The target is a LexA family protein from Pantoea.

Target sequence: MNTNLTRKQSALIDFIRSFTAEHGVSPSYIDMGKHFGVHASSAHQMVEVMIRKGHVKRVKGASRGLALTDYADVEIPDINDSEYWYDGVFKPQLYQRDVVDAIKSAGMKVKEFA

Starting binder sequence: SIEEEIRELKEEIDGLQEWIVILQMIAEKEKKKAKSKLEKERLKQFEQYLKKLRQLLARLQQQLEEAKAEAS

The predicted pose of the binder on its target:
């Protein structure tokens, strides 16, 4: 029972992640319904469960306002900290290191990108 | 082997997708709070970096599809 919901929840999170990475906006419920072969209302119900469990947040009033897990317990490094900028140019590898370390220190898993 | 290349591409794409999502979340938070000229200029550079990552994702996805076609 709960294991099956977890697998469906994992697939939904993966779709939200990949769609957002690709398009810069979250998928609509229609996009989710099309992807999973279900009605948009079924996708909405799945998302409501994910929100209750803390895996997804909704931005008020936006049709594409779904965001993956709030890292509320993670002190994400401030992008404006001067150590992330050299002569006005962003240092992405240094920032990535510190963000990944902060997430791991909070007890969360993160897939690393080189 | 082509099968190993496919597996490595899938892993790289997964990691890049997760990183892009994390950075997108950070950019959205900064967009709401950035006020100074310096902060807005930095946000613009950060968003350009995100755009480059999305372009890389598109190239890796194309390479994955080509590798899958080669394997079939």
């Amino acid at each position: 029972m709960n294991t099956n919901l977890t697998r469906k929840q994992s697939a939904l999170i993966d779709f939200i992640r990949s769609f957002t990475a690709e398009h810069g906006v979250s998928p609509s419920y229609i996009d989710m319904g099309k992807h999973f072969g279900v009605h948009a209302s079924s996708a909405h119900q799945m998302v409501e469960v994910m929100i209750r469990k803390g895996h997804v947040k909704r931005v008020k009033g936006a049709s594409r306002g779904l965001a993956l897990t709030d890292y509320a317990d993670v002190e994400i490094p401030d992008i404006n900290d001067s150590e992330y900028w050299y002569d006005g140019v962003f240092k992405p590898q240094l920032y990535q290191r510190d963000v990944v370390d902060a997430i791991k220190s909070a007890g969360m898993k993160v897939k690393e990108f080189a | 082997s082509i099968e190993e290349e496919i597996r490595e591409l899938k892993e790289e794409i997964d990691g890049l997708q997760e990183w892009i999502v994390i950075l997108q979340m950070i950019a959205e938070k900064e967009k709401k709070k950035a006020k100074s000229k310096l902060e807005k200029e930095r946000l613009k550079q950060f968003e350009q970096y995100l755009k480059k990552l999305r372009q890389l994702l598109a190239r890796l996805q194309q390479q994955l599809e080509e590798a899958k076609a080669e394997a079939s």

All structures and effects described here are predictions from a structural model, plausible but not verified by experiment.

## Step 1

Q: What does W19Q+Q61H do to the starting binder, the first parent sequence?

A: It is predicted to diminish binding greatly. Binder W19, in helix 1, rests against target Q96, V99 and F113, while Q61, in helix 2, only grazes target E22. The variant cannot be placed reliably on the target. Losing the large aromatic ring is a plausible cause, though the mutations are not tested separately.

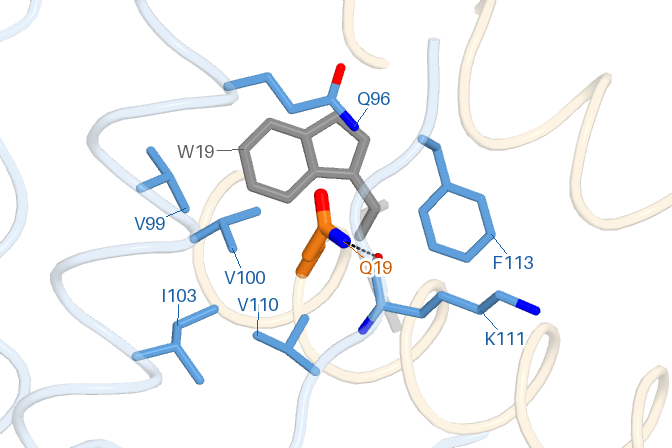
W19Q near target Q96, V99 and F113, with the old side chain gray, the new one orange and target residues blue. Throughout, dashed lines are the polar contacts of just the one model drawn; some don't hold up in repeat predictions, and the text doesn't count them.

## Step 2

Q: How does E18T+I26V, in helix 1, fare?

A: Predicted binding is essentially unchanged, and the parent sequence stays. Binder position 18 trades target R17, V110 and K111 for Y71, while position 26 trades target I76 and Y95 for I79. The new contacts may offset the losses.

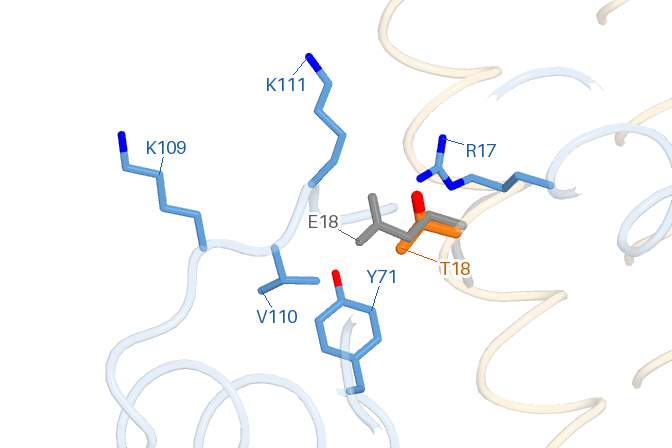
E18T beside target R17, Y71, V110 and K111.

## Step 3

Q: What happens with I20E+L57M?

A: The variant is expected to be a weaker binder. Binder I20 and L57, on different helices, both cover target A21. Neither replacement keeps a lasting contact, and the binder shifts. A charged glutamate probably suits this small nonpolar spot poorly.

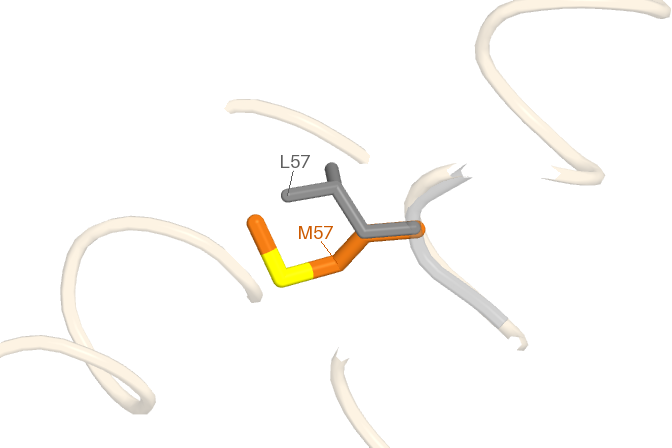
L57M, with the old binder overlaid on the new pose and no target residue near enough to show.

## Step 4

Q: What is the effect of Q17I+Q61K?

A: This pair is predicted to boost binding and joins the parent sequence. Binder I17, in helix 1, keeps the contacts with target S18 and A21 and adds target R17. Binder K61 turns a glancing contact with target E22 into a salt bridge. Both nonpolar packing and charge pairing may contribute.

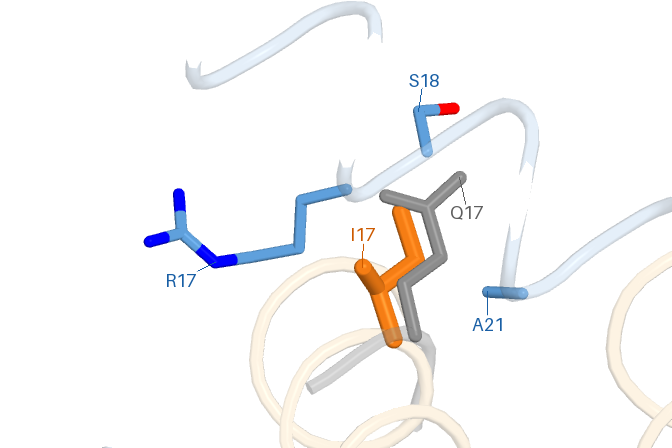
Q17I against target R17, S18 and A21.

## Step 5

Q: How does the binder respond to E30R+R54A?

A: Predicted binding is sharply reduced. In helix 1, binder R30 replaces a like-charge pairing with a salt bridge to target D78, but loses the hydrogen bond to target N80. In helix 2, A54 cannot make the arginine's hydrogen bond to the backbone of target A21. These losses may outweigh the better charge match.

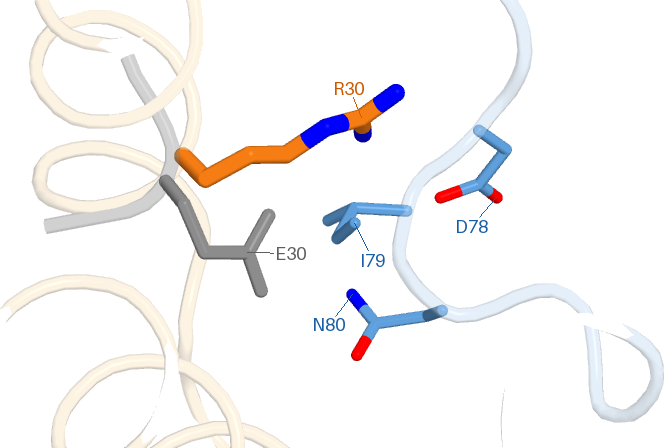
E30R beside target D78, I79 and N80.

## Step 6

Q: What comes of I20L+L57F?

A: It is predicted to be very damaging, and no dependable bound arrangement emerges. Both binder positions originally touch target A21 and both remain hydrophobic, suggesting that shape and size also matter here.

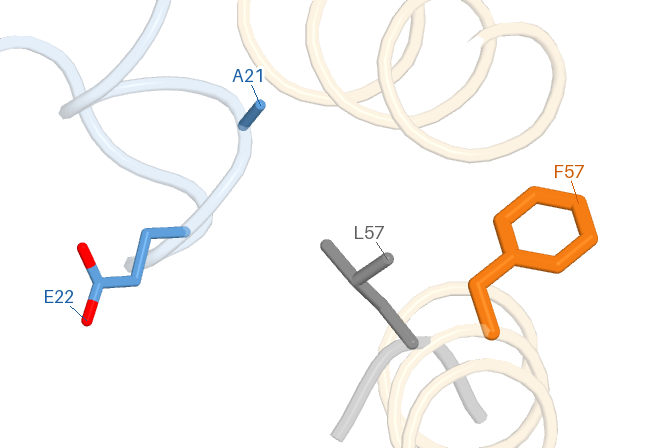
L57F near target A21 and E22.

## Step 7

Q: What about the neighboring mutations W19L+I20Y?

A: A much weaker binder is expected. Binder L19 retains target Q96 but loses V99 and F113, while Y20 lies against target T20 and A21. Contacts form elsewhere, but binder D14 and E18 lose their polar bonds to target K111. Leucine may be too small to fill the tryptophan's place.

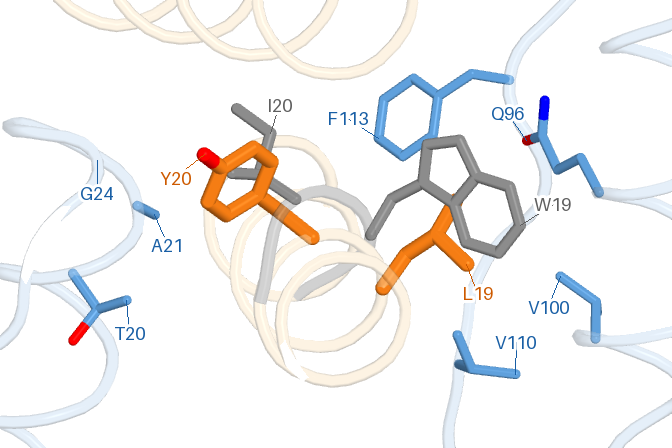
W19L+I20Y with target T20, A21, Q96 and F113.

## Step 8

Q: Does I17R+E30K change anything?

A: Predicted binding is greatly reduced. Binder R17 keeps only target S18, and puts a positive charge near the target's own R17. Binder K30 pairs with target D78 but gives up the hydrogen bond to target N80. As in step 5, that salt bridge does not rescue the variant.

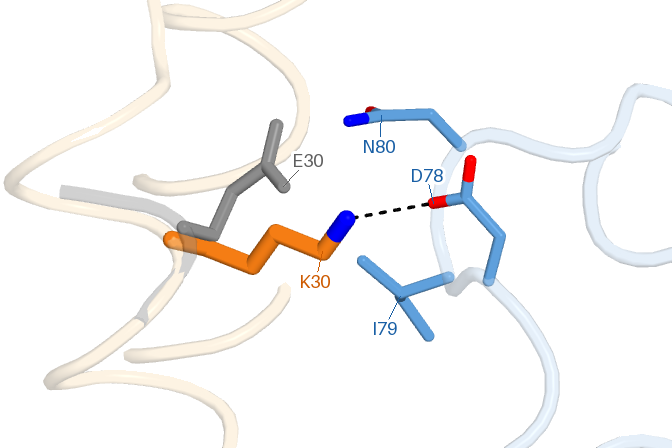
E30K next to target D78, I79 and N80.

## Step 9

Q: How does the conservative pair I22V+L56I do?

A: It is predicted to diminish binding. Binder V22, in helix 1, still meets target Y71, but I56, in helix 2, loses the leucine's contact with target F113. Branching closer to the backbone may keep it from reaching that ring.

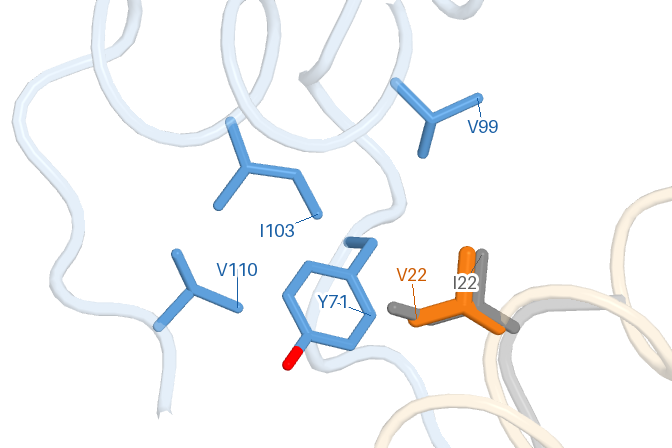
I22V among target Y71, V99, I103 and V110.

## Step 10

Q: What does I22F+R54S do?

A: The pair is predicted to be highly damaging. Binder F22 adds target I76, V99 and I103 to its Y71 contact, and S54 still bonds to the backbone of target A21. However, binder I26 loses target Y95, and Q45 its bond to the backbone of target F90. The bulky ring may disturb the surrounding fit, but the contacts give no clear explanation.

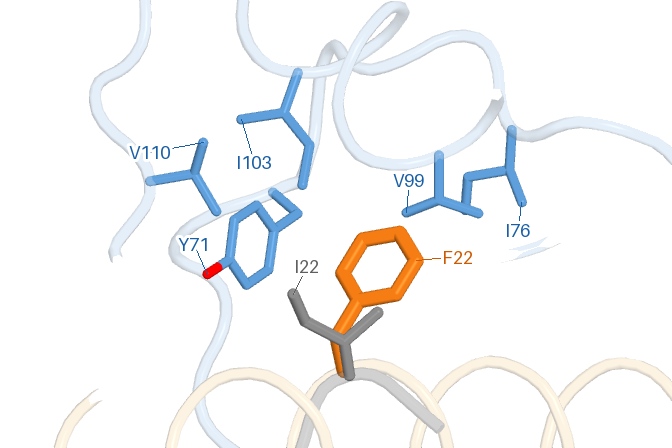
I22F among target Y71, I76, V99 and I103.

## Step 11

Q: What follows from E30Y+Y49I?

A: This variant is expected to be a far weaker binder. Binder Y30 leans on target D78 and I79 without bonding to N80. In helix 2, I49 keeps target F90 but loses P92. Aromatic rings often stack well on proline, so either mutation could be costly.

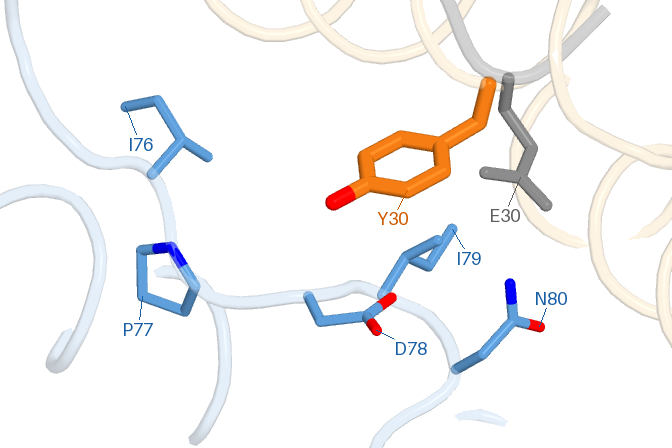
E30Y alongside target D78, I79 and N80.

## Step 12

Q: How does W19H+E30N compare with the parent sequence?

A: Predicted binding is much reduced. Binder H19 still reaches target Q96, V99 and F113, though with a smaller, more polar ring, and N30 only brushes target I79 and N80. Binder D14 also loses its salt bridge to target K111. Keeping the same neighbors at position 19 may not preserve the quality of packing.

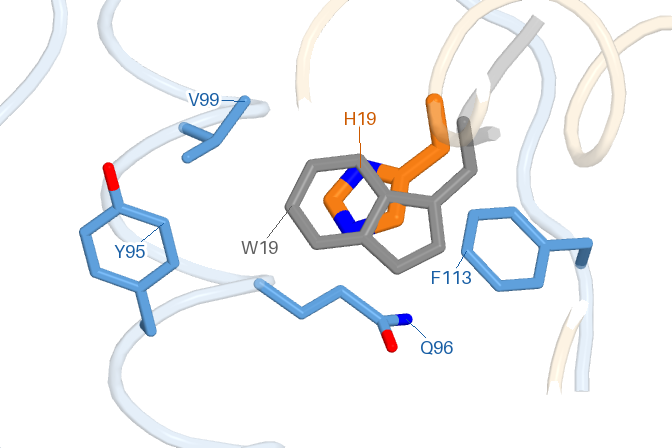
W19H with target Y95, Q96, V99 and F113.

## Step 13

Q: What happens with D14E+R54K, which preserves both charges?

A: It is predicted to be damaging. Binder E14, in helix 1, maintains the salt bridge to target K111. Binder K54 loses the backbone hydrogen bond to target A21, and L57 also parts from that alanine. Lysine may lack arginine's bonding geometry here.

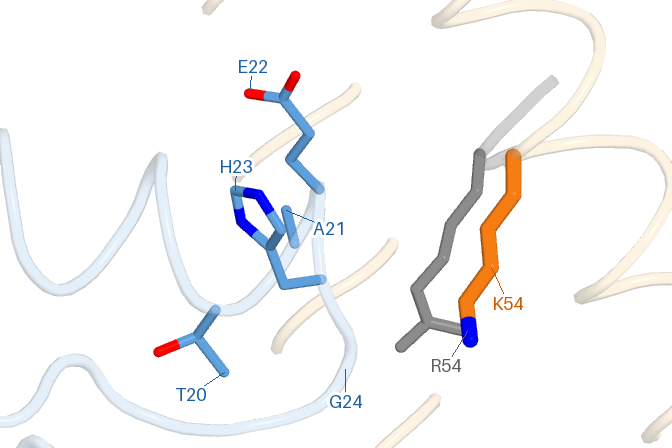
R54K near target T20, A21 and E22.

## Step 14

Q: What is the result of E18A+E39D?

A: The pair is predicted to be tolerated, with no clear gain, and is not kept. Binder A18 gives up hydrogen bonds to target Y71 and the K111 backbone, suggesting these add little overall. Position 39, in helix 2, skims target N80 either way.

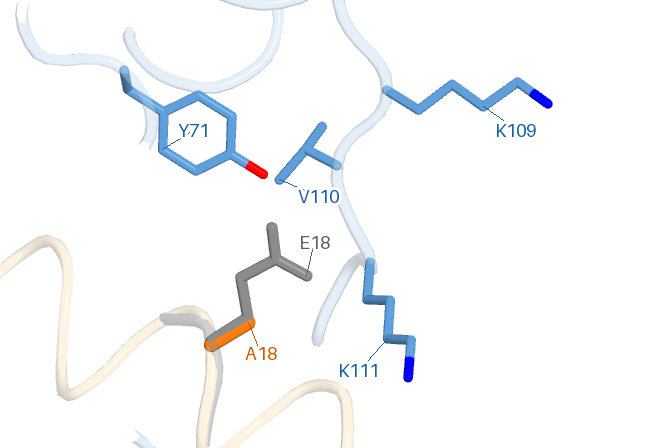
E18A beside target Y71, V110 and K111.

## Step 15

Q: How does R54L+L56D, in helix 2, turn out?

A: Predicted binding is reduced. Binder L54 has no side-chain donor for the backbone of target A21, and charged D56 is probably a poor partner for target F113. Both lose their contacts, and binder I17 and V21 also come away from target A21.

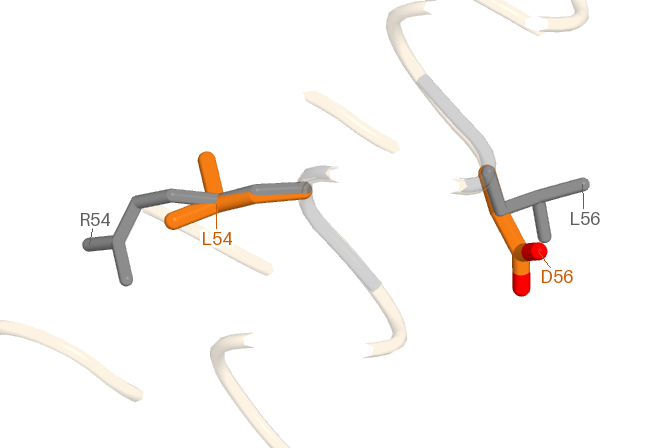
R54L+L56D, with the old binder superimposed on the new pose and no target residue within drawing range.

## Step 16

Q: What does G15S+E39A bring?

A: It is predicted to diminish binding severely, leaving no trustworthy model of the complex. Binder G15, in helix 1, lightly touches target K111, E112 and F113, and E39 has only marginal contact with target N80. There may be no room for a side chain at position 15, though E39A could also contribute.

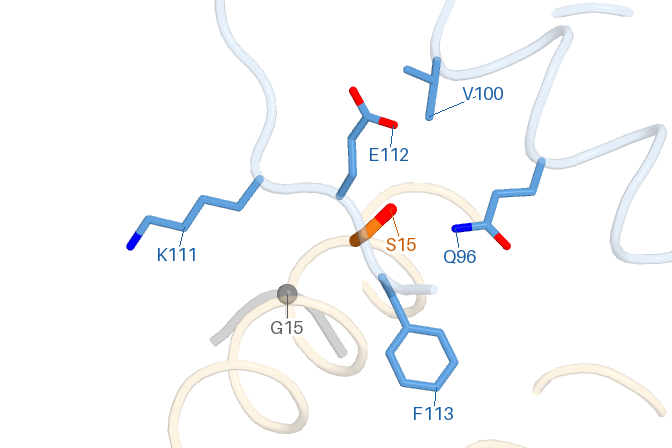
G15S near target K111, E112 and F113, with the variant overlaid on the earlier design's pose.

## Step 17

Q: How does M25R+I26V, in helix 1, fare?

A: Predicted binding is improved, and both mutations enter the parent sequence. Where binder M25 only grazes target Y71, R25 lies against target D70 and hydrogen-bonds to the backbone of L68 and D70. Binder V26 again trades target I76 and Y95 for I79. Since I26V belongs to a neutral pair in step 2, the arginine's long reach is the likelier source of the gain, though it is never tested alone.

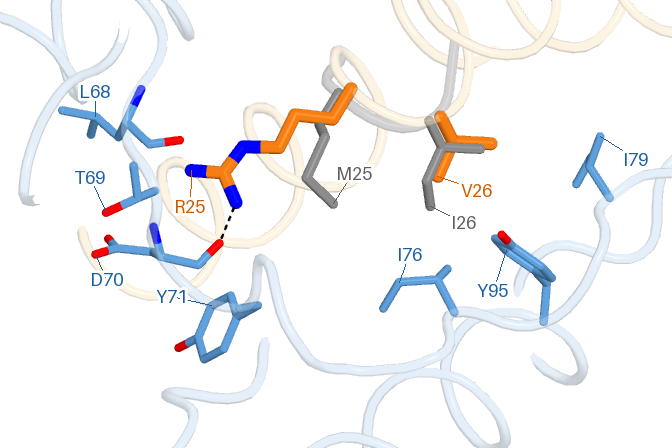
M25R+I26V with target L68, D70, Y71, I76, I79 and Y95.

## Step 18

Q: What is the effect of I17W+Y49I?

A: A far weaker binder is expected. Binder W17 loses the isoleucine's hold on target R17, S18 and A21, I49 again loses target P92, and the binder moves. Tryptophan may be too bulky to sit against this target helix.

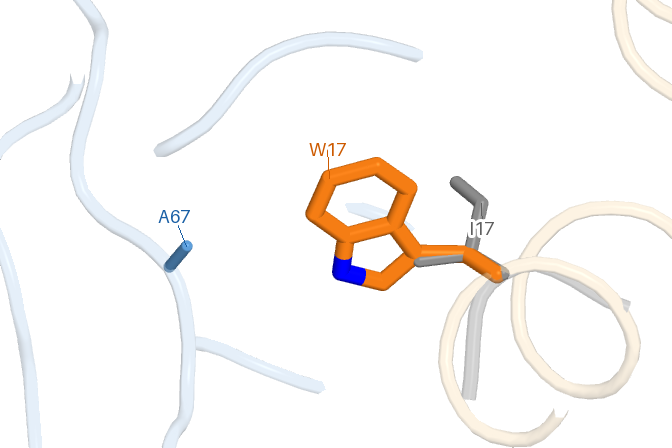
I17W near target A67, with the old binder overlaid on the new pose.

## Step 19

Q: What happens when E18Q+E47Q removes negative charge?

A: Predicted binding is about unchanged, so the parent sequence stands. Binder Q18 keeps target Y71 but lets go of K111, again suggesting a permissive position. Position 47, in helix 2, makes no consistent contact before or after.

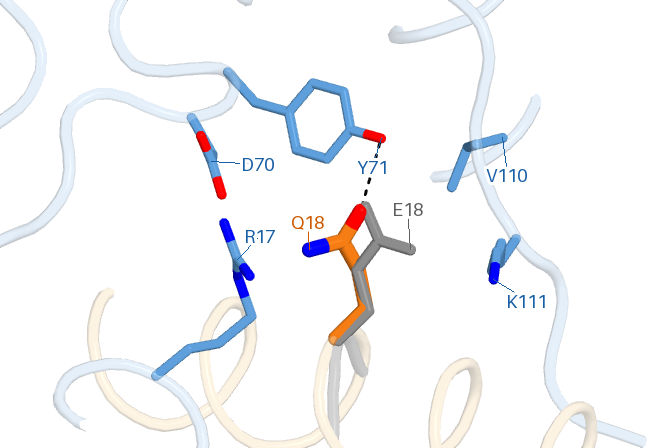
E18Q beside target R17, Y71 and K111.

## The resulting design

The best design comes from step 17 and carries Q17I+M25R+I26V+Q61K. It is expected to be a much stronger binder than the starting design, and its interface is modelled with confidence.

Final binder sequence: SIEEEIRELKEEIDGLIEWIVILQRVAEKEKKKAKSKLEKERLKQFEQYLKKLRQLLARLKQQLEEAKAEAS

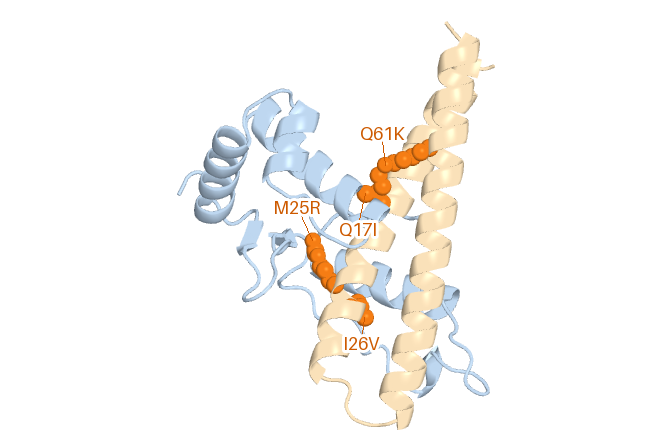
The final complex, with the target pale blue, the binder pale orange and side chains that differ from the start as orange spheres.

## What this target wants

Because the mutations come in pairs, preferences at single positions are inferences. The predictions favor a closely fitted nonpolar center: binder W19 against target Y95, Q96, V99 and F113, binder L56 on target F113, and binder I17, I20 and L57 around target A21. They also favor aromatic Y49 against target F90 and P92, and glycine at binder position 15.

Around that center, they favor long polar side chains. Binder R25 and R54 bond to the target backbone, K61 pairs with target E22, and E30 bonds to target N80 despite the nearby target D78. Binder position 18 accepts threonine, alanine or glutamine, and position 26 either isoleucine or valine.

The predictions argue against shrinking binder W19, placing large aromatics at positions 17, 20, 22 or 57, putting charges on the nonpolar contacts, or trading the hydrogen bond to target N80 for a salt bridge to D78.